# Design review: a nanobody against a Fur family regulator from Lishizhenia

The target is the ferric uptake regulator, a Fur family transcriptional regulator from Lishizhenia; the sequence shown may be one domain of it.

Target sequence: MQHCCKFMDIFSKKNIRPTTFRKEIVSIFEAKDHAITTKEIEEALGKHDRITLYRTLKLFIENGVIHEITLPNEEKTYALCEEECADGEHQHEHLHFKCEVCERIYCIELPQAPQFDLKNFIVKSMEINLRGICDHCN

Starting nanobody, with both chains numbered sequentially as shown: EVQLVESGGGLVQTGGSLRLSCTASGSNIIKGYMGWYRQVPGTQYELVAGIKRRGGLKYEDSVKGRFTISRDNAKNTLYLQMNSLKPEDTGMYYCAGRESLLEEGSWGQGTQVTVSS

Folding the sequences together gives this model.
Amino acid sequence: MQHCCKFMDIFSKKNIRPTTFRKEIVSIFEAKDHAITTKEIEEALGKHDRITLYRTLKLFIENGVIHEITLPNEEKTYALCEEECADGEHQHEHLHFKCEVCERIYCIELPQAPQFDLKNFIVKSMEINLRGICDHCN
Amino acid sequence: EVQLVESGGGLVQTGGSLRLSCTASGSNIIKGYMGWYRQVPGTQYELVAGIKRRGGLKYEDSVKGRFTISRDNAKNTLYLQMNSLKPEDTGMYYCAGRESLLEEGSWGQGTQVTVSS
């Protein structure tokens, strides 16, 4: 019985040709519960071609496999995109939480975006960045 | 071969509770990305509750606060605790998921939940 496309493997869902290298990159992201830097990806890969890595990250960003997280005064990190378990609208808001103890950046999905009463303003997008102490360090 | 078997459905009155179970065989799929889906005849499947490989939870808006997804890796079993049931919760409930994003998902056969007024 066929069900919705969310249960296709990620490469078929995103129209990306699978390769051993691309599968390895996805596995590296799946092993982490936080956003990771290019350096952390390189350390997990070990021996690799840097040009191929940067092209793969670009492909993954462009096709919605991963997203880039840029916080003020922080190195760029990447995380797997939020998996959509139901087809349709994707107006789920993410927050990015920087732990000041372990320095990890978490991408946390909010089930409901914070609401603001901004009379006569139209909000078209929202980015929420927090700093503090994560559950592992608290 | 991955097999998912749902149980625990049935007839219950409005305000009642049910606990659905989904037992996996043939893989460690329960540790992965799992979810409960429901379908009312003539409608599309909708996610009721999901649990990600690393533990992240997701609930459909209409069930938040009433339903709780959980799993027991030792029993290779996924659960859905359904409290304060409403007639709108009536439908066929399916367990589905995958061990990794690199895989296609597997679906169970479903268990019927019927909530009477």
């Amino acid at each position: 019985m066929q069900h919705c496309c969310k249960f296709m493997d990620i490469f078929s869902k995103k129209n990306i040709r699978p390769t051993t290298f691309r599968k390895e990159i996805v596995s590296i992201f799946e092993a982490k519960d936080h956003a990771i830097t290019t350096k952390e990806i390189e350390e997990a890969l070990g021996k690799h071609d840097r040009i191929t890595l940067y092209r793969t990250l670009k492909l993954f960003i462009e096709n919605g496999v991963i997203h880039e997280i840029t916080l003020p005064n922080e190195e760029k990190t990447y995380a797997l995109c939020e998996e959509e378990c139901a087809d349709g609208e994707h107006q789920h808001e993410h927050l990015h939480f920087k732990c000041e103890v372990c320095e990890r950046i978490y991408c946390i999905e909010l089930p409901q975006a914070p609401q603001f009463d901004l009379k006569n303003f139209i909000v078209k997008s929202m980015e929420i960045n927090l700093r503090g102490i994560c559950d592992h360090c608290n | 071969e991955v097999q998912l078997v749902e149980s625990g459905g049935g007839l219950v009155q409005t305000g009642g509770s049910l606990r659905l179970s989904c037992t996996a065989s043939g893989s460690n799929i329960i540790k992965g990305y799992m979810g409960w889906y429901r379908q009312v005849p003539g409608t599309q499947y909708e996610l009721v509750a999901g649990i990600k490989r690393r533990g992240g939870l997701k609930y459909e808006d209409s069930v938040k606060g009433r339903f709780t997804i959980s799993r027991d890796n030792a029993k290779n079993t996924l659960y859905l605790q359904m409290n304060s049931l409403k007639p709108e919760d009536t439908g066929m409930y399916y367990c589905a998921g995958r061990e990794s994003l690199l895989e296609e998902g597997s679906w169970g056969q479903g268990t019927q939940v019927t909530v009477s007024s």

Every structure and binding effect described here is a computed estimate, not a measurement, and would need to be confirmed by experiment.

**Round 1.** The first replacement is G55R, in CDR2 of the starting design. It is predicted to be helpful, and it becomes the running best. G55 has no steady contact with the target. R55 forms salt bridges with the target's D33 and D135, lies against Y106 and hydrogen-bonds to H136. The neighbouring binder residue R54 also gains a hydrogen bond to the backbone of the target's A31. A likely reason for the gain is that a long, positive side chain suits this acidic patch.

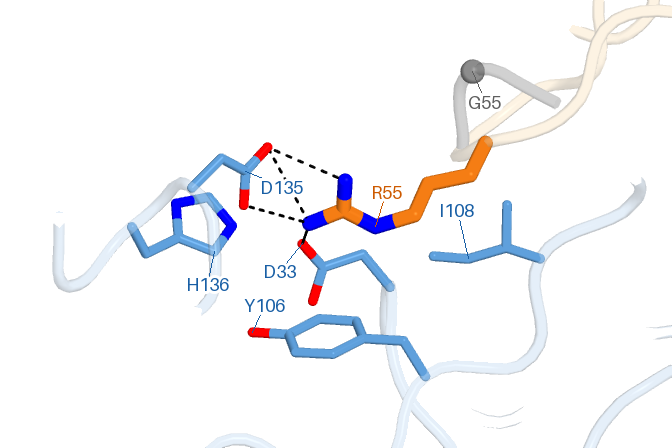
G55R, with the old side chain in gray, the new one in orange and the target's D33, Y106, I108, D135 and H136 in blue. The close-ups each come from a single predicted structure, whose polar contacts are dashed; some don't hold up in repeat predictions, and the text doesn't count them.

**Round 2.** Two CDR2 replacements are made together, K52S and R54G. The pair is predicted to be harmless, with affinity about level, so the running best stays as it was. K52 has a salt bridge with the target's E109 and a hydrogen bond to the backbone of E82; S52 keeps only a hydrogen bond to E82. R54 bonds to the backbone of E30 and A31 and lies against D33, while G54 has no steady contact. The binder's R55 stays in place and adds a hydrogen bond to the backbone of D33, which may help to offset these losses.

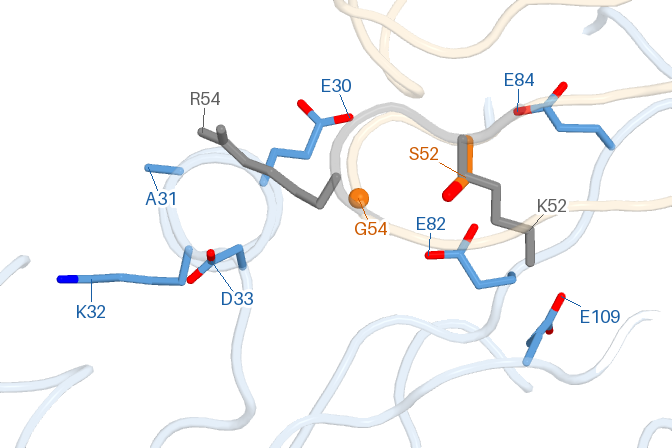
K52S and R54G, with the target's E30, A31, K32, D33, E82, E84 and E109.

**Round 3.** Four replacements come together: Y33L in CDR1, K52L and R55S in CDR2, and E103D in CDR3. Predicted affinity is lower, and none is carried forward. S55 has no steady contact, so the salt bridges to the target's D33 and D135 are gone. L52 still rests on E82 but loses the salt bridge with E109, and L33 only grazes F7 where Y33 had bonded to E30. D103, like E103, makes only slight contact. Losing two positive side chains beside an acidic surface is a plausible cause, though the set does not show which replacement matters most.

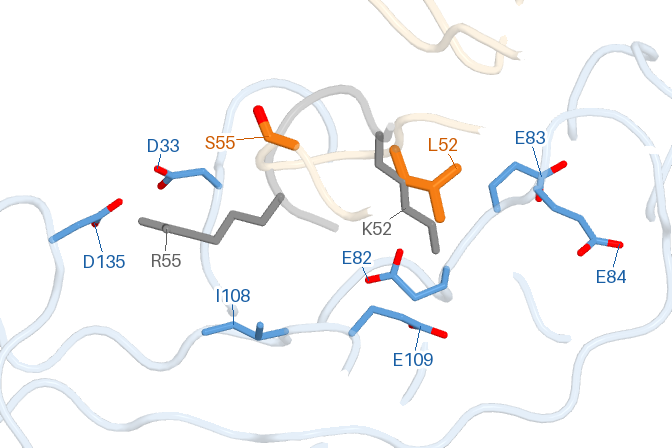
K52L and R55S, with the target's D33, E82, E83, E84, I108, E109 and D135.

**Round 4.** L101I is a single replacement in CDR3. Its predicted effect is neutral, and the running best is unchanged. Both side chains sit against the target's I10 and L80, and the binder's backbone at 101 keeps its hydrogen bonds to I10 and E30. Isoleucine touches V26 where leucine touched E30. The two are similar in size and equally greasy, which probably explains the even result.

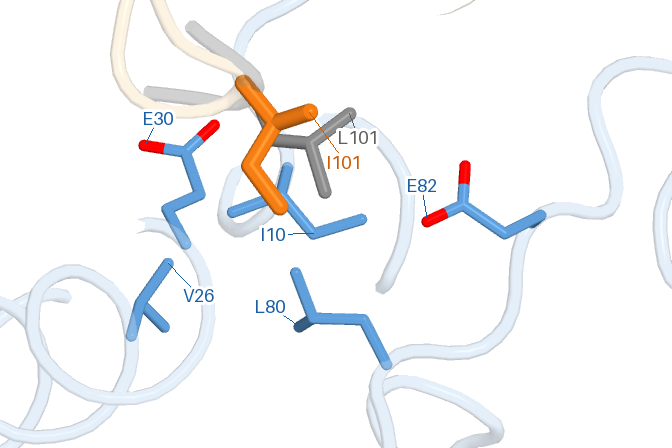
L101I, with the target's I10, V26, E30, L80 and E82.

**Round 5.** E104D shortens an acidic side chain in CDR3. It too is predicted to be harmless, and the running best stands. E104 only skims the target's F7 and D9. D104 hydrogen-bonds to the backbone of D9, but its negative charge also lies close to that of D9. The new bond and the like charges may roughly cancel.

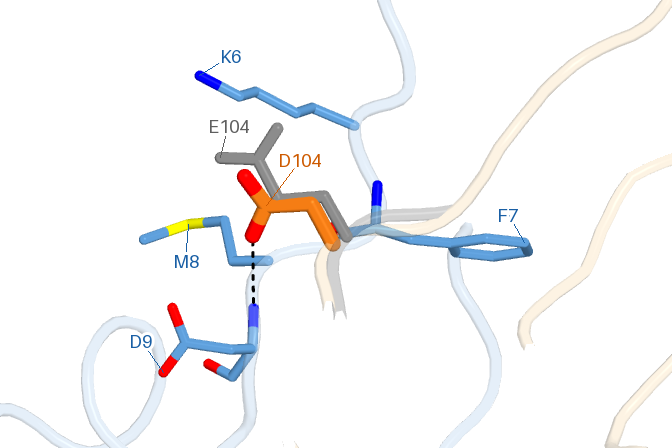
E104D, with the target's K6, F7, M8 and D9.

**Round 6.** This set joins Y59G in CDR2 with A96T, L101A and G105A in CDR3. It is predicted to be harmful and is not kept. A101 retains the backbone hydrogen bonds to the target's I10 and E30, but its small side chain reaches only I10, giving up E30 and L80. Position 59 has no steady contact before or after, T96 rests on F7 as A96 did, and A105 adds contact with F7. The binder's R54 also loses its contacts with E30, A31 and D33. The lost greasy surface at 101 is a reasonable suspect, but the set does not isolate it.

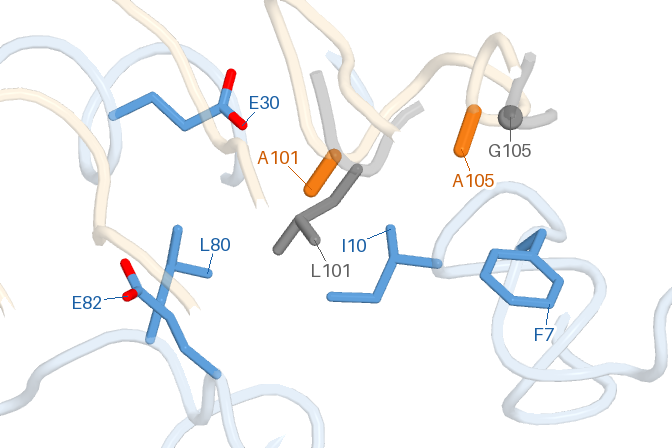
L101A and G105A, with the target's F7, I10, E30, L80 and E82.

**Round 7.** Four CDR3 replacements are made at once: R98F, L101Y, L102Q and E103Y. Predicted affinity is far lower, and the running best is retained. The variant cannot be placed reliably on the target, so its new contacts are unknown. At stake are R98's hydrogen bond to the backbone of the target's M8, L101's contacts with I10, E30 and L80, and L102's place against F11, K23 and V26. Polar glutamine probably suits the greasy surface of F11 and V26 less well than leucine, but the blame cannot be divided among the four.

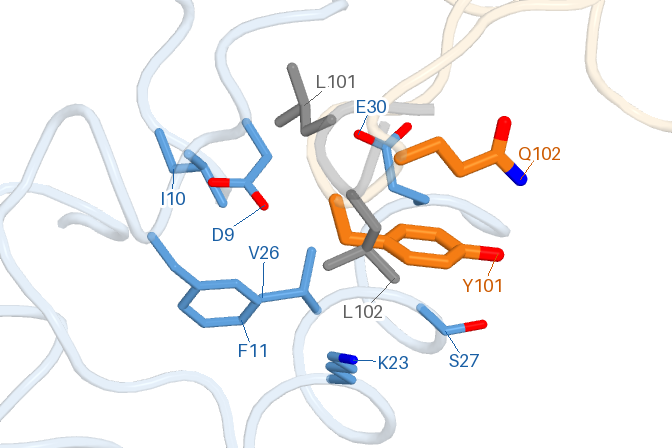
L101Y and L102Q, with the target's D9, I10, F11, K23, V26, S27 and E30.

**Round 8.** G105A is tried alone, late in CDR3. The model expects no real change in affinity, and the running best remains. A105 keeps the backbone-to-backbone hydrogen bond with the target's F7 and adds a little side-chain contact with it. Elsewhere, the binder's K52 loses its contact with E82. One methyl group is a small addition, in keeping with a small effect.

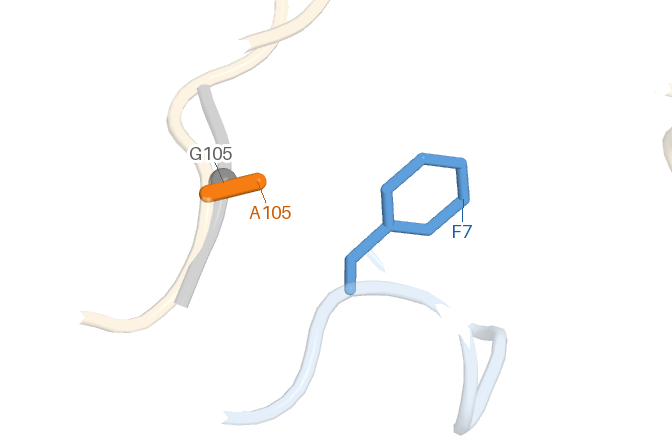
G105A, with the target's F7.

**Round 9.** R54D in CDR2 is paired with R98F in CDR3. The pair is predicted to be harmful and is dropped. R54 had bonded to the backbone of the target's E30 and A31; D54 loses those bonds and brings a negative charge close to D33. F98 gives up the hydrogen bond to the backbone of M8 and only brushes K6 and F7. Repulsion between D54 and D33 may contribute, but the two replacements are not separated.

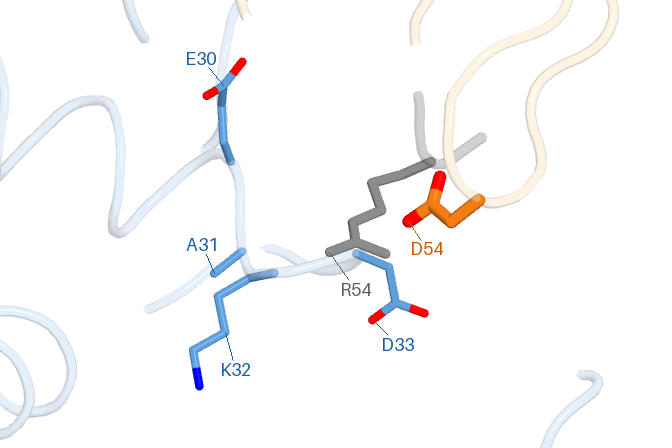
R54D, with the target's E30, A31, K32 and D33.

**Round 10.** R54H in CDR2 is combined with L101I in CDR3. Predicted affinity is higher, and both are carried forward. H54 hydrogen-bonds to the backbone of the target's E30 and K32 and lies against K32 and D33. I101 again trades contact with E30 for contact with V26. Since L101I alone was neutral in round 4, the gain probably comes from H54 or from the combination. It comes even though the binder's G105 loses its backbone bond to F7.

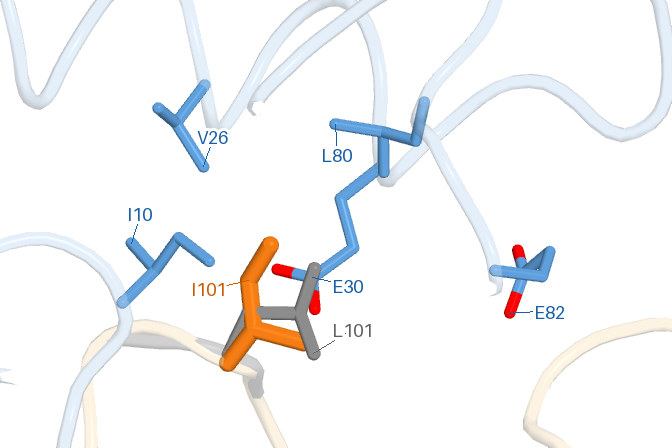
L101I, made together with R54H, with the target's I10, V26, E30, L80 and E82.

**Round 11.** E104D returns, now on the new running best. Again it is predicted to be harmless, and it is not adopted. D104 gains a hydrogen bond to the backbone of the target's D9 while staying close to that residue's like charge, and the binder's G105 recovers its backbone bond to F7. As in round 5, attraction and repulsion at D9 may balance.

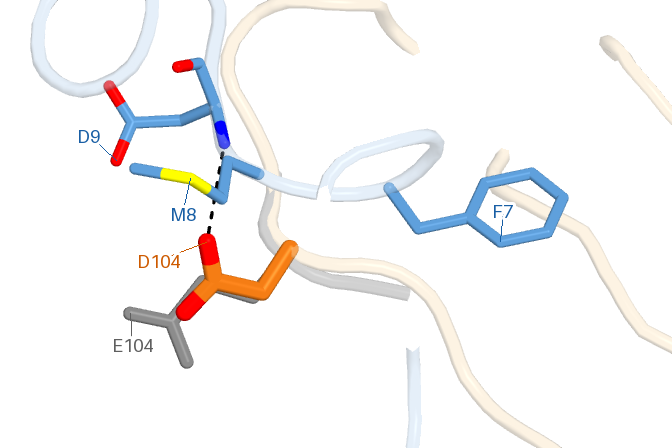
E104D on the updated design, with the target's F7, M8 and D9.

**Round 12.** K52Q in CDR2 joins R98F, S100V and E104D in CDR3. Predicted affinity is far lower, and the running best does not change. No reliable placement emerges, so only the old contacts can be discussed: K52's salt bridges with the target's E82 and E109, R98's bond to the backbone of M8, and S100's hydrogen bond to E30. Valine's side chain cannot hydrogen-bond and glutamine carries no charge, so several of these are probably lost together. E104D was neutral alone, which leaves the other three as suspects.

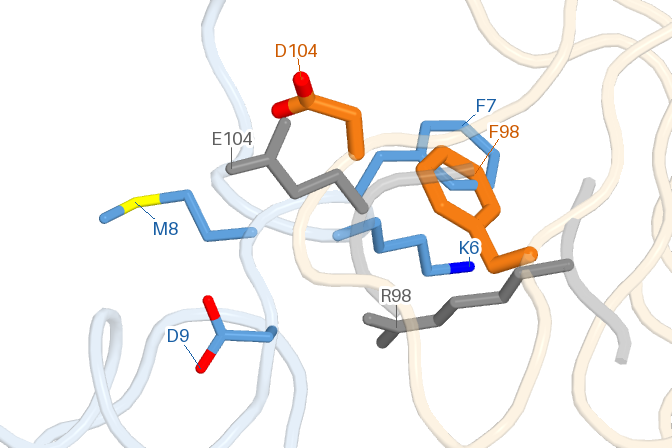
R98F and E104D, with the variant laid onto the earlier design's pose and the target's K6, F7, M8 and D9.

**Round 13.** Four replacements are made: Y33N in CDR1, H54F in CDR2, and E104D and G105T in CDR3. Together they are predicted to be helpful, and all four enter the running best. F54 lies against the target's A31, K32 and D33, giving up H54's hydrogen bonds to the backbone. T105 bonds to F7's backbone through both its own backbone and its side chain, and also rests on F7. N33 barely meets E83, losing Y33's bond to E30, and D104 bonds to the backbone of D9. E104D was neutral by itself, so the new contacts at 54 and 105 are the likelier source, though neither is isolated.

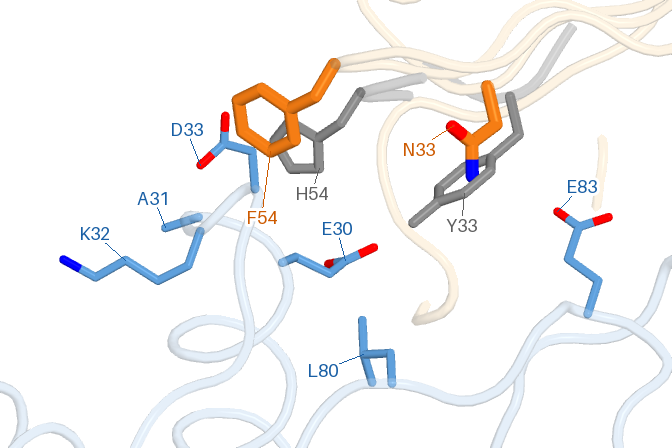
Y33N and H54F, with the target's E30, A31, K32, D33, L80 and E83.

**Round 14.** S100D is a single replacement in the middle of CDR3. It is predicted to be very harmful, and the running best is kept. S100 hydrogen-bonds to the target's E30. The variant has no dependable placement, but an aspartate here would probably set a negative charge against that glutamate.

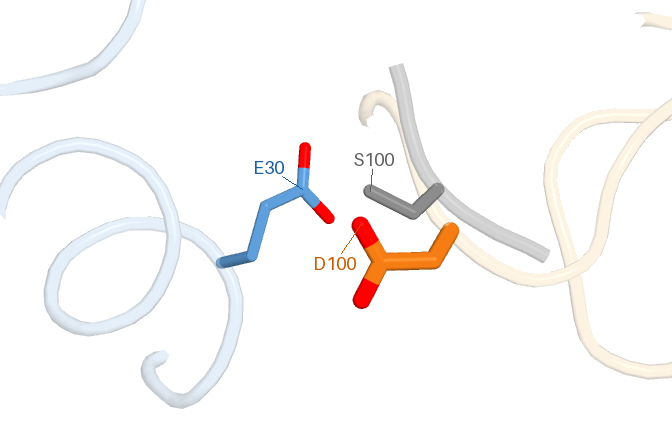
S100D, with the target's E30.

**Round 15.** F54G and R55G in CDR2 are combined with I101L and T105A in CDR3. Predicted affinity is much lower, and the set is rejected. G54 and G55 have no steady contact, which removes F54's contact with the target's A31, K32 and D33 and all of R55's bonds to D33, D135 and H136. L101 loses only V26, and A105 loses only the side-chain bond to F7. The two glycines, which strip away both an aromatic ring and a positive charge, probably account for most of the loss, but they are not tested apart from the rest.

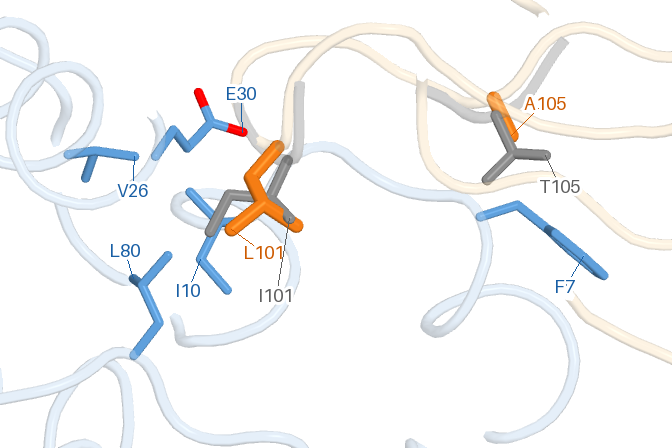
I101L and T105A, with the target's F7, I10, V26, E30 and L80.

The overall best is the design from round 13, with predicted affinity far higher than the start. It carries Y33N, R54F, G55R, L101I, E104D and G105T.

Final nanobody: EVQLVESGGGLVQTGGSLRLSCTASGSNIIKGNMGWYRQVPGTQYELVAGIKRFRGLKYEDSVKGRFTISRDNAKNTLYLQMNSLKPEDTGMYYCAGRESILEDTSWGQGTQVTVSS

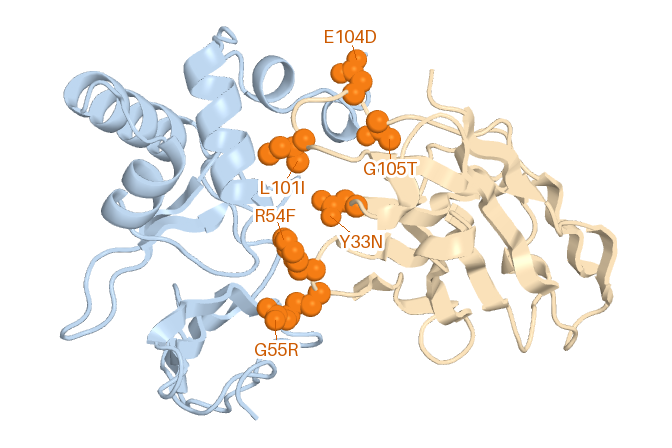
The whole final complex, with the target in pale blue, the binder in pale orange and the side chains that differ from the start as orange spheres.

**What this target wants from a binder.** The predictions favor a positive CDR2 tip facing the target's acidic D33 and D135. Arginine at 55 is the clearest case: it helped alone, and both sets that removed it lost. Beside it, position 54 does well with histidine or phenylalanine in winning sets. Glycine there was tolerated once, while R55 remained, and aspartate appeared only in a losing pair. Lysine at 52 can reach E109, but serine was harmless alongside R54G, so it seems useful rather than essential.

In CDR3, position 101 wants a mid-sized greasy side chain against I10 and L80. Leucine and isoleucine are near equals, while alanine and tyrosine appeared only in losing sets. Leucine at 102 fits F11 and V26, and its one replacement, glutamine, came in a set that failed badly. Serine at 100 should stay: aspartate alone was very harmful, and valine came in another poor set. Arginine at 98 also looks worth keeping, since phenylalanine was in three losing sets, though never alone.

Position 105 accepts glycine or alanine, and threonine, with its extra bond to F7, belongs to the best design. Position 104 takes glutamate or aspartate equally well. Position 33 need not be tyrosine, since asparagine sits in the best design. Above all, the predictions advise against new negative charge facing E30 or D33, and against trimming 54 and 55 together.